Engineer: The target is a DUF61 family protein from Holophagaceae: MESHKRPPVGPEEAFGRAFILPAKRARFIQFLANPRRRQEVLDRLGHGLPVIPELAREVPGPQDFPLELEKLLRGLGAGDGCHVIAYCLKADGKALPLREALNLVCMSEHGAILCCVPGRLAYYKPESPAPGILLELRPVT

The starting minibinder is: MSEGGFPFSEELQQMLVFFVRDAVERAREAGERRVDLERLEREWRAAFEDELEEMSEEEREAMLREVRRLAEEFEAQ

Modelled complex:
């Protein structure tokens, strides 16, 4: 049973509420929403993300290729678009087609998050050589 | 922002409000009628470690009082 309010939270707040540890959540969400503080979050994005570990799993090397990753995400419910959070990419803060976003993210050296299904499914790519992280909040009743 | 006094800066206040509301909501989801104050204080110290390190003891106590006040307010909702 959903108790969420009618006015929608944006995809970045939904991501933070779903996947960021409670102790880090307020700073993450509010700094991203503030144009003057957003860069502080982006600057550290490649170095790690304080996620809830029970919701995170590493994507093995063969599956982190853009085409294979797209298949994985679509199999988990991703649609044709996703919201991008990324250091030094023109796409930061924008919705892109999933394939295009994956191509950009897989080539990124500084870290990125793809919010595929707001508050439920995301992909975090840290700075290489660290593996990408799949973030999934499965509905449980 | 603020010159080291009361009240805390607007940015810090907004983070504190979000933090406490989130903690109360998590306690309710866990079936607790009231948030465990020891756990709340422990989480608060972790969440605001950098800010607390730069505060006087009086400022830390004032911030903790505000944490508790907010918890009571949100529990009443």
């Amino acid at each position: 049973m959903e108790s969420h309010k009618r006015p929608p939270v944006g995809p970045e707040e939904a991501f933070g509420r779903a996947f960021i540890l409670p102790a880090k959540r307020a700073r993450f969400i509010q700094f991203l929403a503030n144009p003057r503080r957003r860069q502080e979050v982006l600057d550290r994005l490649g170095h790690g993300l304080p996620v809830i570990p029970e919701l995170a799993r590493e994507v093995p090397g063969p599956q982190d290729f853009p085409l294979e990753l797209e298949k994985l995400l679509r199999g988990l419910g991703a649609g044709d678009g996703c919201h991008v959070i990324a250091y030094c990419l023109k796409a930061d803060g924008k919705a892109l087609p999933l394939r295009e976003a994956l191509n950009l993210v897989c080539m990124s050296e500084h870290g990125a998050i793809l919010c595929c299904v707001p508050g439920r499914l995301a992909y975090y790519k840290p700075e290489s050589p660290a593996p990408g992280i799949l973030l999934e909040l499965r509905p449980v009743t | 922002m603020s010159e080291g006094g009361f009240p805390f800066s607007e940015e810090l206040q907004q983070m504190l409000v979000f933090f406490v509301r989130d903690a109360v909501e998590r306690a309710r989801e866990a079936g607790e009628r009231r948030v465990d104050l020891e756990r709340l204080e422990r989480e608060w110290r972790a969440a605001f470690e950098d800010e607390l390190e730069e505060m006087s003891e009086e400022e830390r106590e004032a911030m903790l009082r505000e944490v508790r006040r907010l918890a009571e307010e949100f529990e009443a909702q």

Analyst: All structures and binding changes here are computational predictions, not laboratory measurements.

Engineer: Binder Glu51, on helix 2, forms a salt bridge with target Arg27. Would E51K strengthen the grip?

Analyst: No, the predicted grip is far weaker, with no reliable bound arrangement. Lysine probably replaces attraction to Arg27 with repulsion.

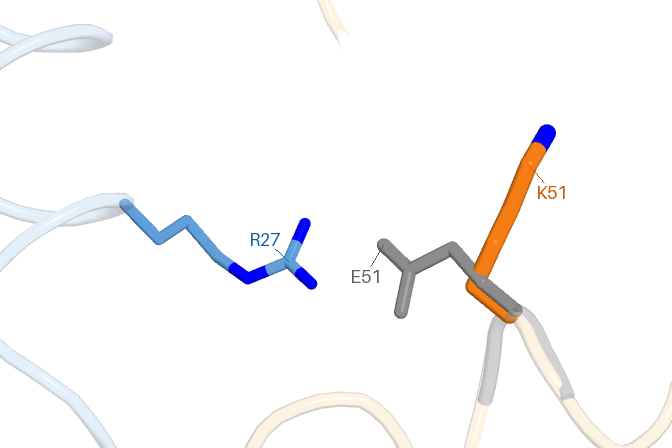
E51K overlaid on the parent's pose near target Arg27, with the old side chain gray, the new one orange and target residues blue. Each close-up shows one of several predicted models, with close polar atoms joined by dashes; the description keeps to bonds found in a majority of the models.

Engineer: On binder helix 1, Glu11 pairs with target Arg37, and Met15 rests against target Arg27, Gln30 and Phe31. Do E11D and M15Y together leave binding intact?

Analyst: No, they severely impair predicted binding, and the docking becomes uncertain. Aspartate may fall short of Arg37, or tyrosine may crowd methionine's space.

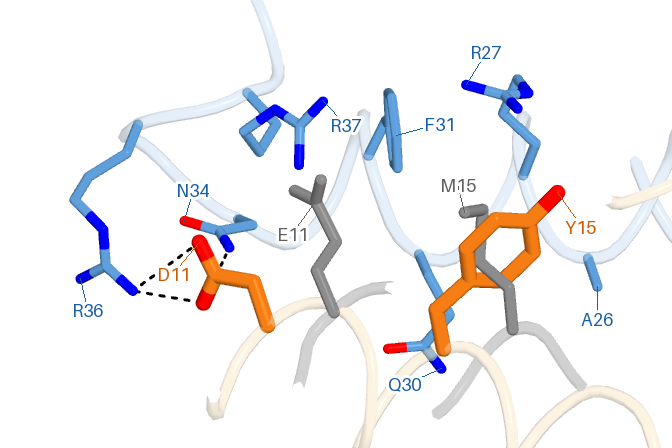
E11D and M15Y with target Arg27, Gln30, Phe31 and Arg37.

Engineer: Evaluate E11F alone, giving up that bridge to target Arg37: better, worse or equivalent?

Analyst: About equivalent in the prediction, so the parent stays. The ring lies against target Gln30, Phe31, Asn34 and Arg37, and this packing may offset the lost charge pair.

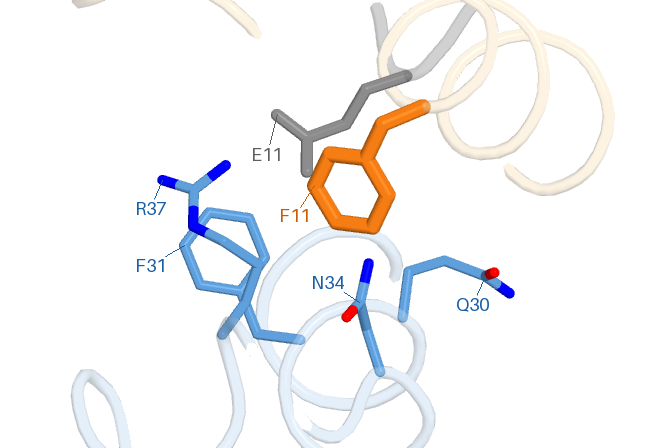
E11F with target Gln30, Phe31, Asn34 and Arg37.

Engineer: I only have budget for improvements. Binder Ala47, on helix 2, touches target Ala23. Does A47V qualify?

Analyst: It doesn't; predicted binding drops sharply, leaving no trustworthy placement. The surfaces may be too close here for a branched side chain.

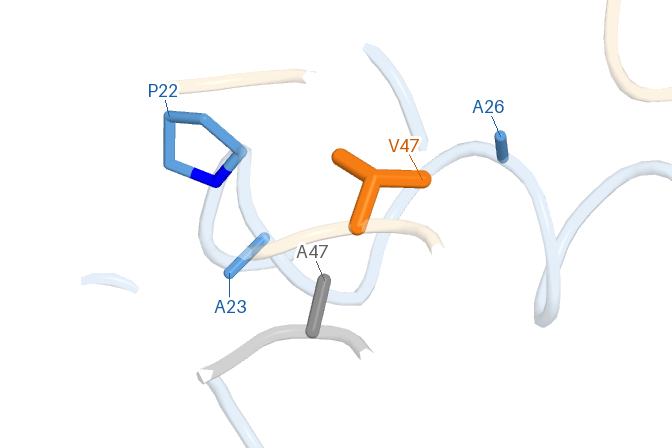
A47V with target Pro22, Ala23 and Ala26.

Engineer: On binder helix 1, Phe19 grazes target Ala26, while Asp22 packs against target Arg25 and forms a salt bridge with it. Do F19Y and D22E reduce affinity?

Analyst: Yes, predicted affinity falls steeply, and no clear complex emerges. The charge is preserved, so the longer acid or the added hydroxyl may fit poorly.

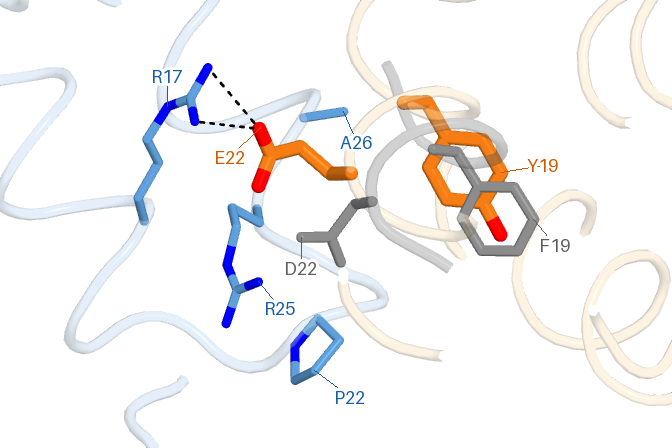
F19Y and D22E with target Arg17, Pro22, Arg25 and Ala26.

Engineer: How would M15F with D22S change engagement? They alter the binder's contacts with target Arg27, Gln30 and Phe31, and its bridge to Arg25.

Analyst: Modelled engagement weakens greatly, and the binder's position is unresolved. A rigid ring replaces a flexible chain while a charge disappears; either could be responsible.

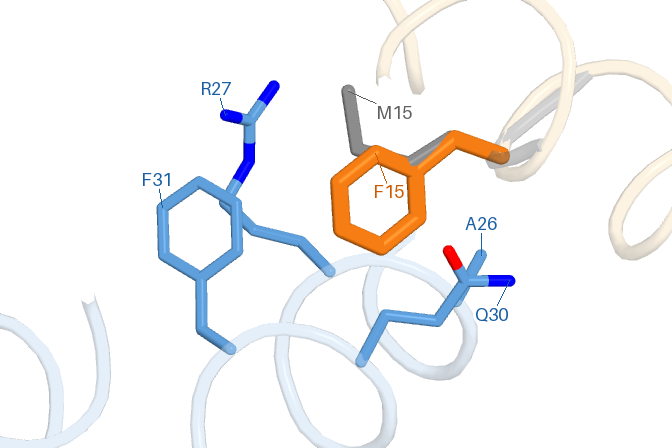
M15F superimposed on the parent's pose, with target Ala26, Arg27, Gln30 and Phe31.

Engineer: Binder Gln14 and Glu25, on helix 1, only brush target Gln30 and Arg17, respectively. Would Q14F with E25L strengthen the grip?

Analyst: No, the computed grip is much weaker, without dependable docking. Such light contacts hardly explain that, though both substitutions put hydrophobic groups beside polar partners.

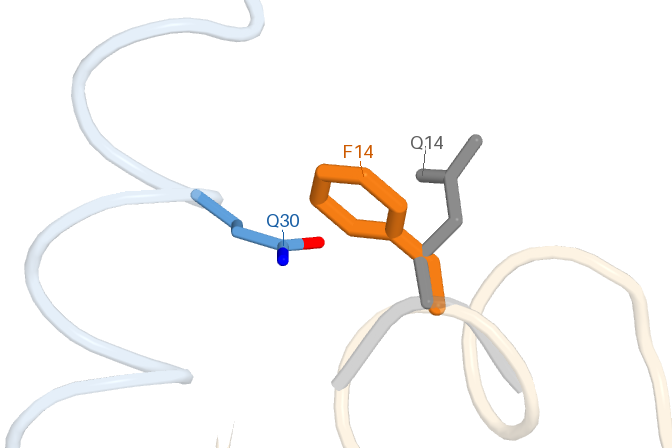
Q14F overlaid on the parent's pose near target Gln30.

Engineer: Binder Arg26, on helix 1, lies against target Pro22, near the like-charged Arg25. Does R26W, with Q14R beside target Gln30, leave binding intact?

Analyst: No, predicted binding suffers badly, and the arrangement is uncertain. Tryptophan could be too bulky, or the new arginine unwelcome on this positive surface.

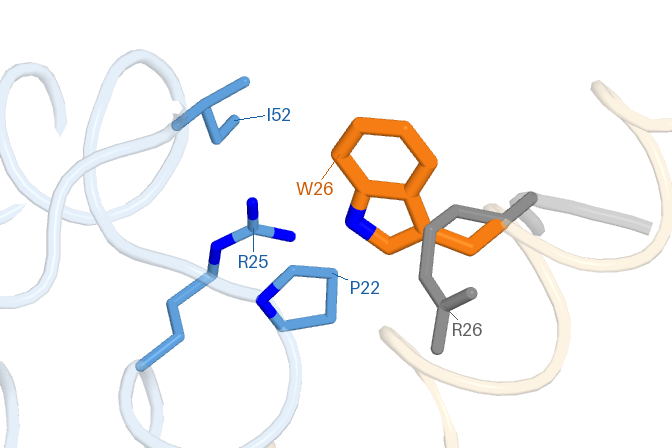
R26W with target Pro22, Arg25 and Ile52.

Engineer: Evaluate M15D alone, at the binder position touching target Arg27, Gln30 and Phe31.

Analyst: A worse binder in the prediction, with no convincing placement. Despite the nearby arginine, a short acid probably cannot replace methionine's nonpolar packing.

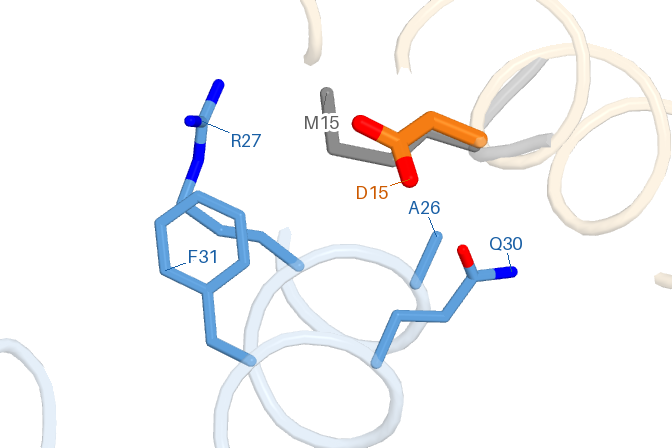
M15D placed on the parent's pose, with target Ala26, Arg27, Gln30 and Phe31.

Engineer: E11W and E51S remove the bridges to target Arg37 and Arg27. Does that mutant earn a place in my budget?

Analyst: It doesn't; expected binding plunges, and the docking is unclear. Binder position 11 tolerates phenylalanine, which casts suspicion on losing Glu51, but tryptophan is larger and could also contribute.

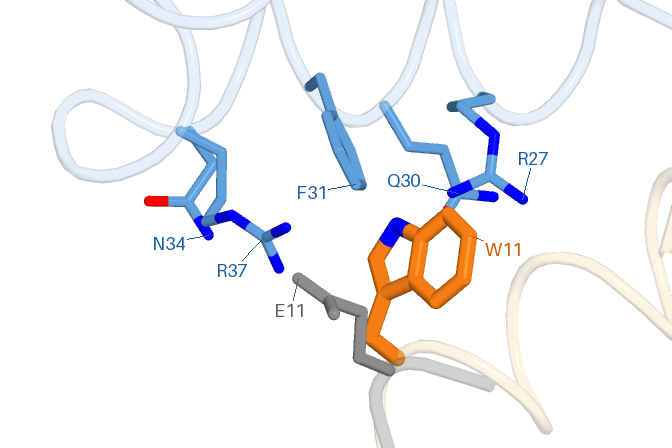
E11W overlaid on the parent's pose, with target Arg27, Gln30, Phe31, Asn34 and Arg37.

Engineer: Do E11Y and D22W, replacing the partners of target Arg37 and Arg25, reduce affinity?

Analyst: Yes, computed affinity decreases greatly, with no credible complex. Tyrosine resembles the tolerated phenylalanine, so I suspect the tryptophan, though this pair cannot establish that.

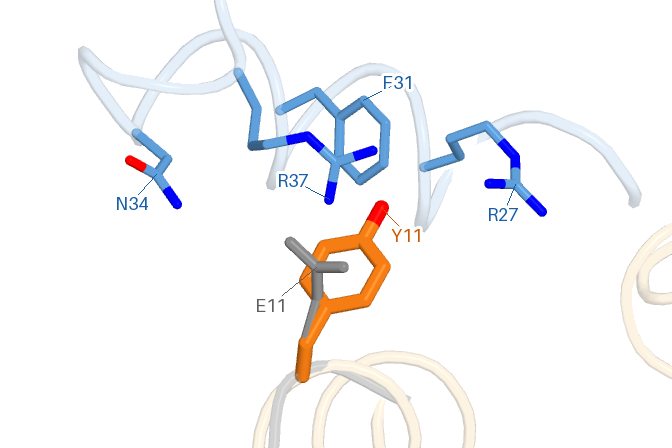
E11Y superimposed on the parent's pose, with target Arg27, Phe31, Asn34 and Arg37.

Engineer: Binder Ala46, on helix 2, has no consistent target contact. How would A46E change engagement?

Analyst: It strengthens predicted engagement, and this mutant becomes the parent. Glu46 reaches target Ala23. The added packing probably helps, and its charge may suit the basic surroundings, although no salt bridge appears.

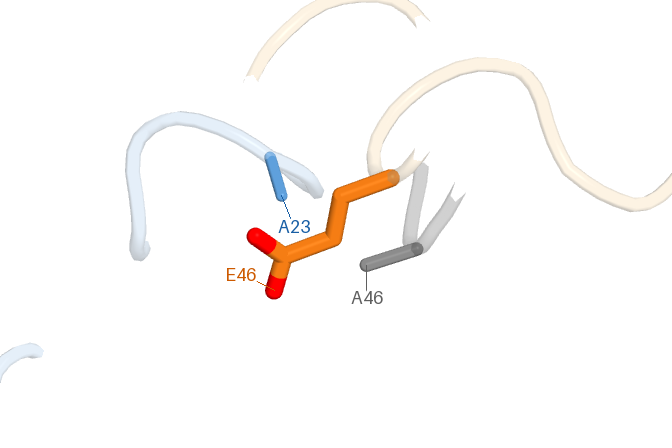
A46E with target Ala23.

Engineer: In this parent, would D22W alone, replacing the acid paired with target Arg25, strengthen the grip?

Analyst: No, the predicted grip weakens drastically, and the binder finds no reliable position. This substitution is damaging by itself, probably through lost charge pairing, excess bulk or both.

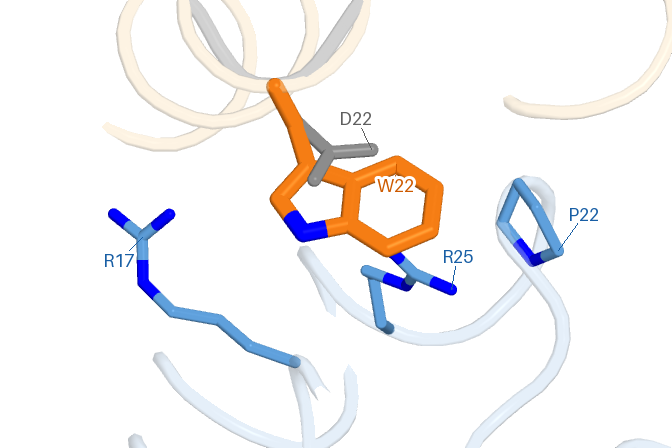
D22W overlaid on the parent's pose, with target Arg17, Pro22 and Arg25.

Engineer: Binder Ala62, on helix 3, makes no lasting target contact. Does A62G leave binding intact?

Analyst: Yes, predicted binding is essentially untouched, and the substitution is not kept. Glycine makes no steady contact either, consistent with a position outside the interface.

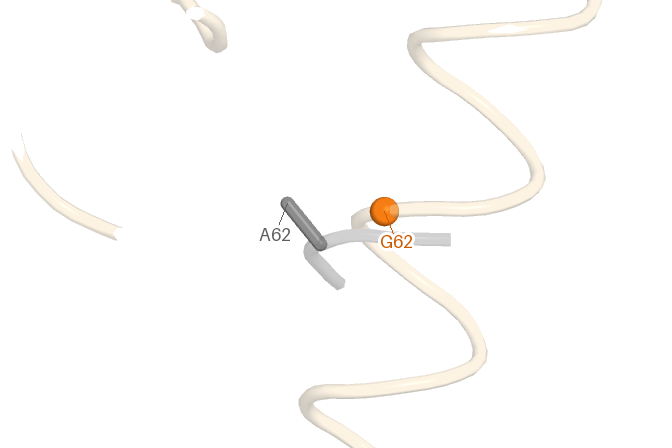
A62G, with no target residue close enough to draw.

Engineer: Binder Glu25 now forms a salt bridge with target Arg17, alongside Asp22's with target Arg25. Evaluate D22G with E25L.

Analyst: A far worse binder by prediction, with unresolved docking. Both acids facing these arginines are gone, and glycine may loosen the helix; their shares cannot be separated.

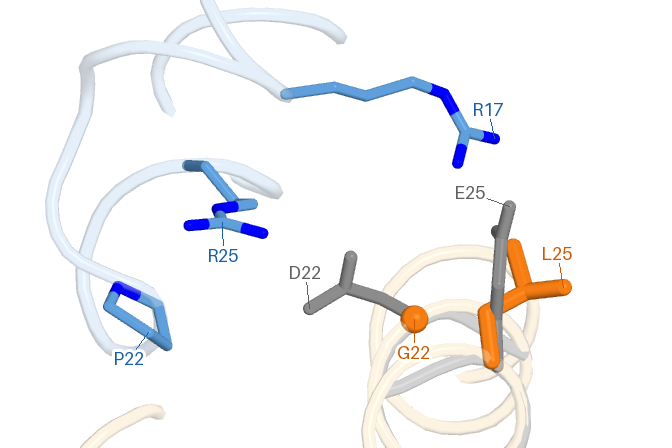
D22G and E25L placed on the parent's pose, with target Arg17, Pro22 and Arg25.

Engineer: Binder Ala47 sits against target Ala23, while Arg69, on binder helix 3, has no regular target contact. Does A47G with R69A qualify for my budget?

Analyst: It qualifies; predicted binding rises greatly, making this the parent. Gly47 forms a backbone hydrogen bond with target Arg27, binder Glu46 gains one with target Lys24, and binder Glu43 meets target Ala23. Binder Asp22 loses its packing against target Arg25 but keeps the salt bridge.

Removing the methyl may let helix 2 settle closer, which fits valine's poor showing there. Ala69 still makes no steady contact, but shedding a positive charge could help too, so neither substitution gets sole credit.

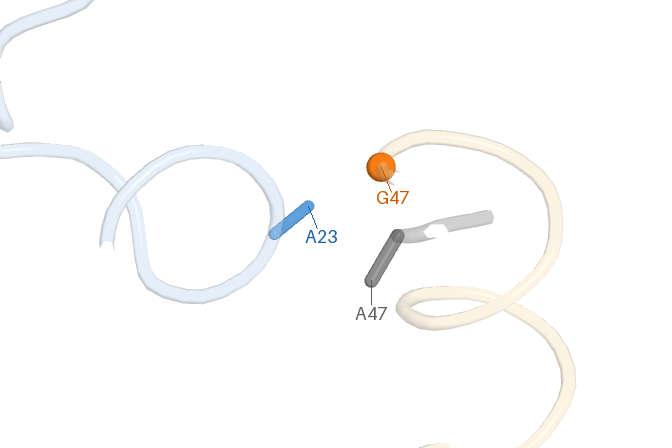
A47G with target Ala23.

Engineer: Binder Glu51 still pairs with target Arg27. Does E51L reduce affinity?

Analyst: Yes, predicted affinity decreases, so the parent stays. Leucine only skims Arg27, and binder Gly47 loses its hydrogen bond to it. Binder Asp50 picks up a salt bridge with that arginine, apparently without making up the loss.

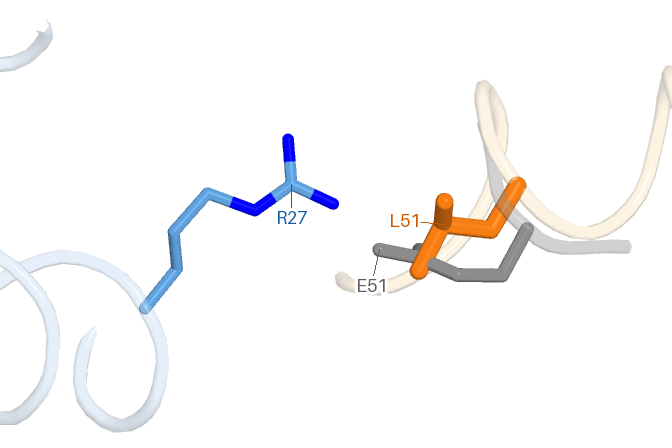
E51L with target Arg27.

Engineer: Which design is best overall?

Analyst: The one carrying A46E, A47G and R69A, predicted to bind far better than the start, with a confidently modelled interface: MSEGGFPFSEELQQMLVFFVRDAVERAREAGERRVDLERLEREWREGFEDELEEMSEEEREAMLREVRALAEEFEAQ

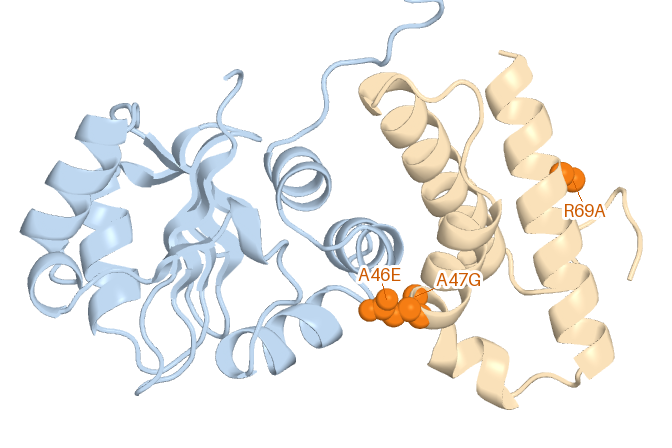
The final complex, with the target pale blue, the binder pale orange and side chains that differ from the start as orange spheres.

Engineer: What does this target want from a binder?

Analyst: The predictions favor acids facing its arginines, around a nonpolar center. On binder helix 1, Asp22 pairs with target Arg17 and Arg25, and Glu25 with target Arg6 and Arg17. Flexible Met15 packs against target Arg27, Gln30 and Phe31. Binder Phe18 covers target Arg17, Ala26 and Ile29, though it is never varied. Position 11, by target Arg37, accepts glutamate or phenylalanine.

On binder helix 2, they favor Glu51 facing target Arg27, Glu46 beside target Ala23, and very little bulk at 47, where glycine's benefit is seen only together with R69A.

They disfavor lysine or leucine at binder position 51, valine at 47, aspartate at 15 and tryptophan at 22. Aromatics at 15, other replacements at 22 and leucine at 25 also look risky, but that evidence comes only from paired substitutions.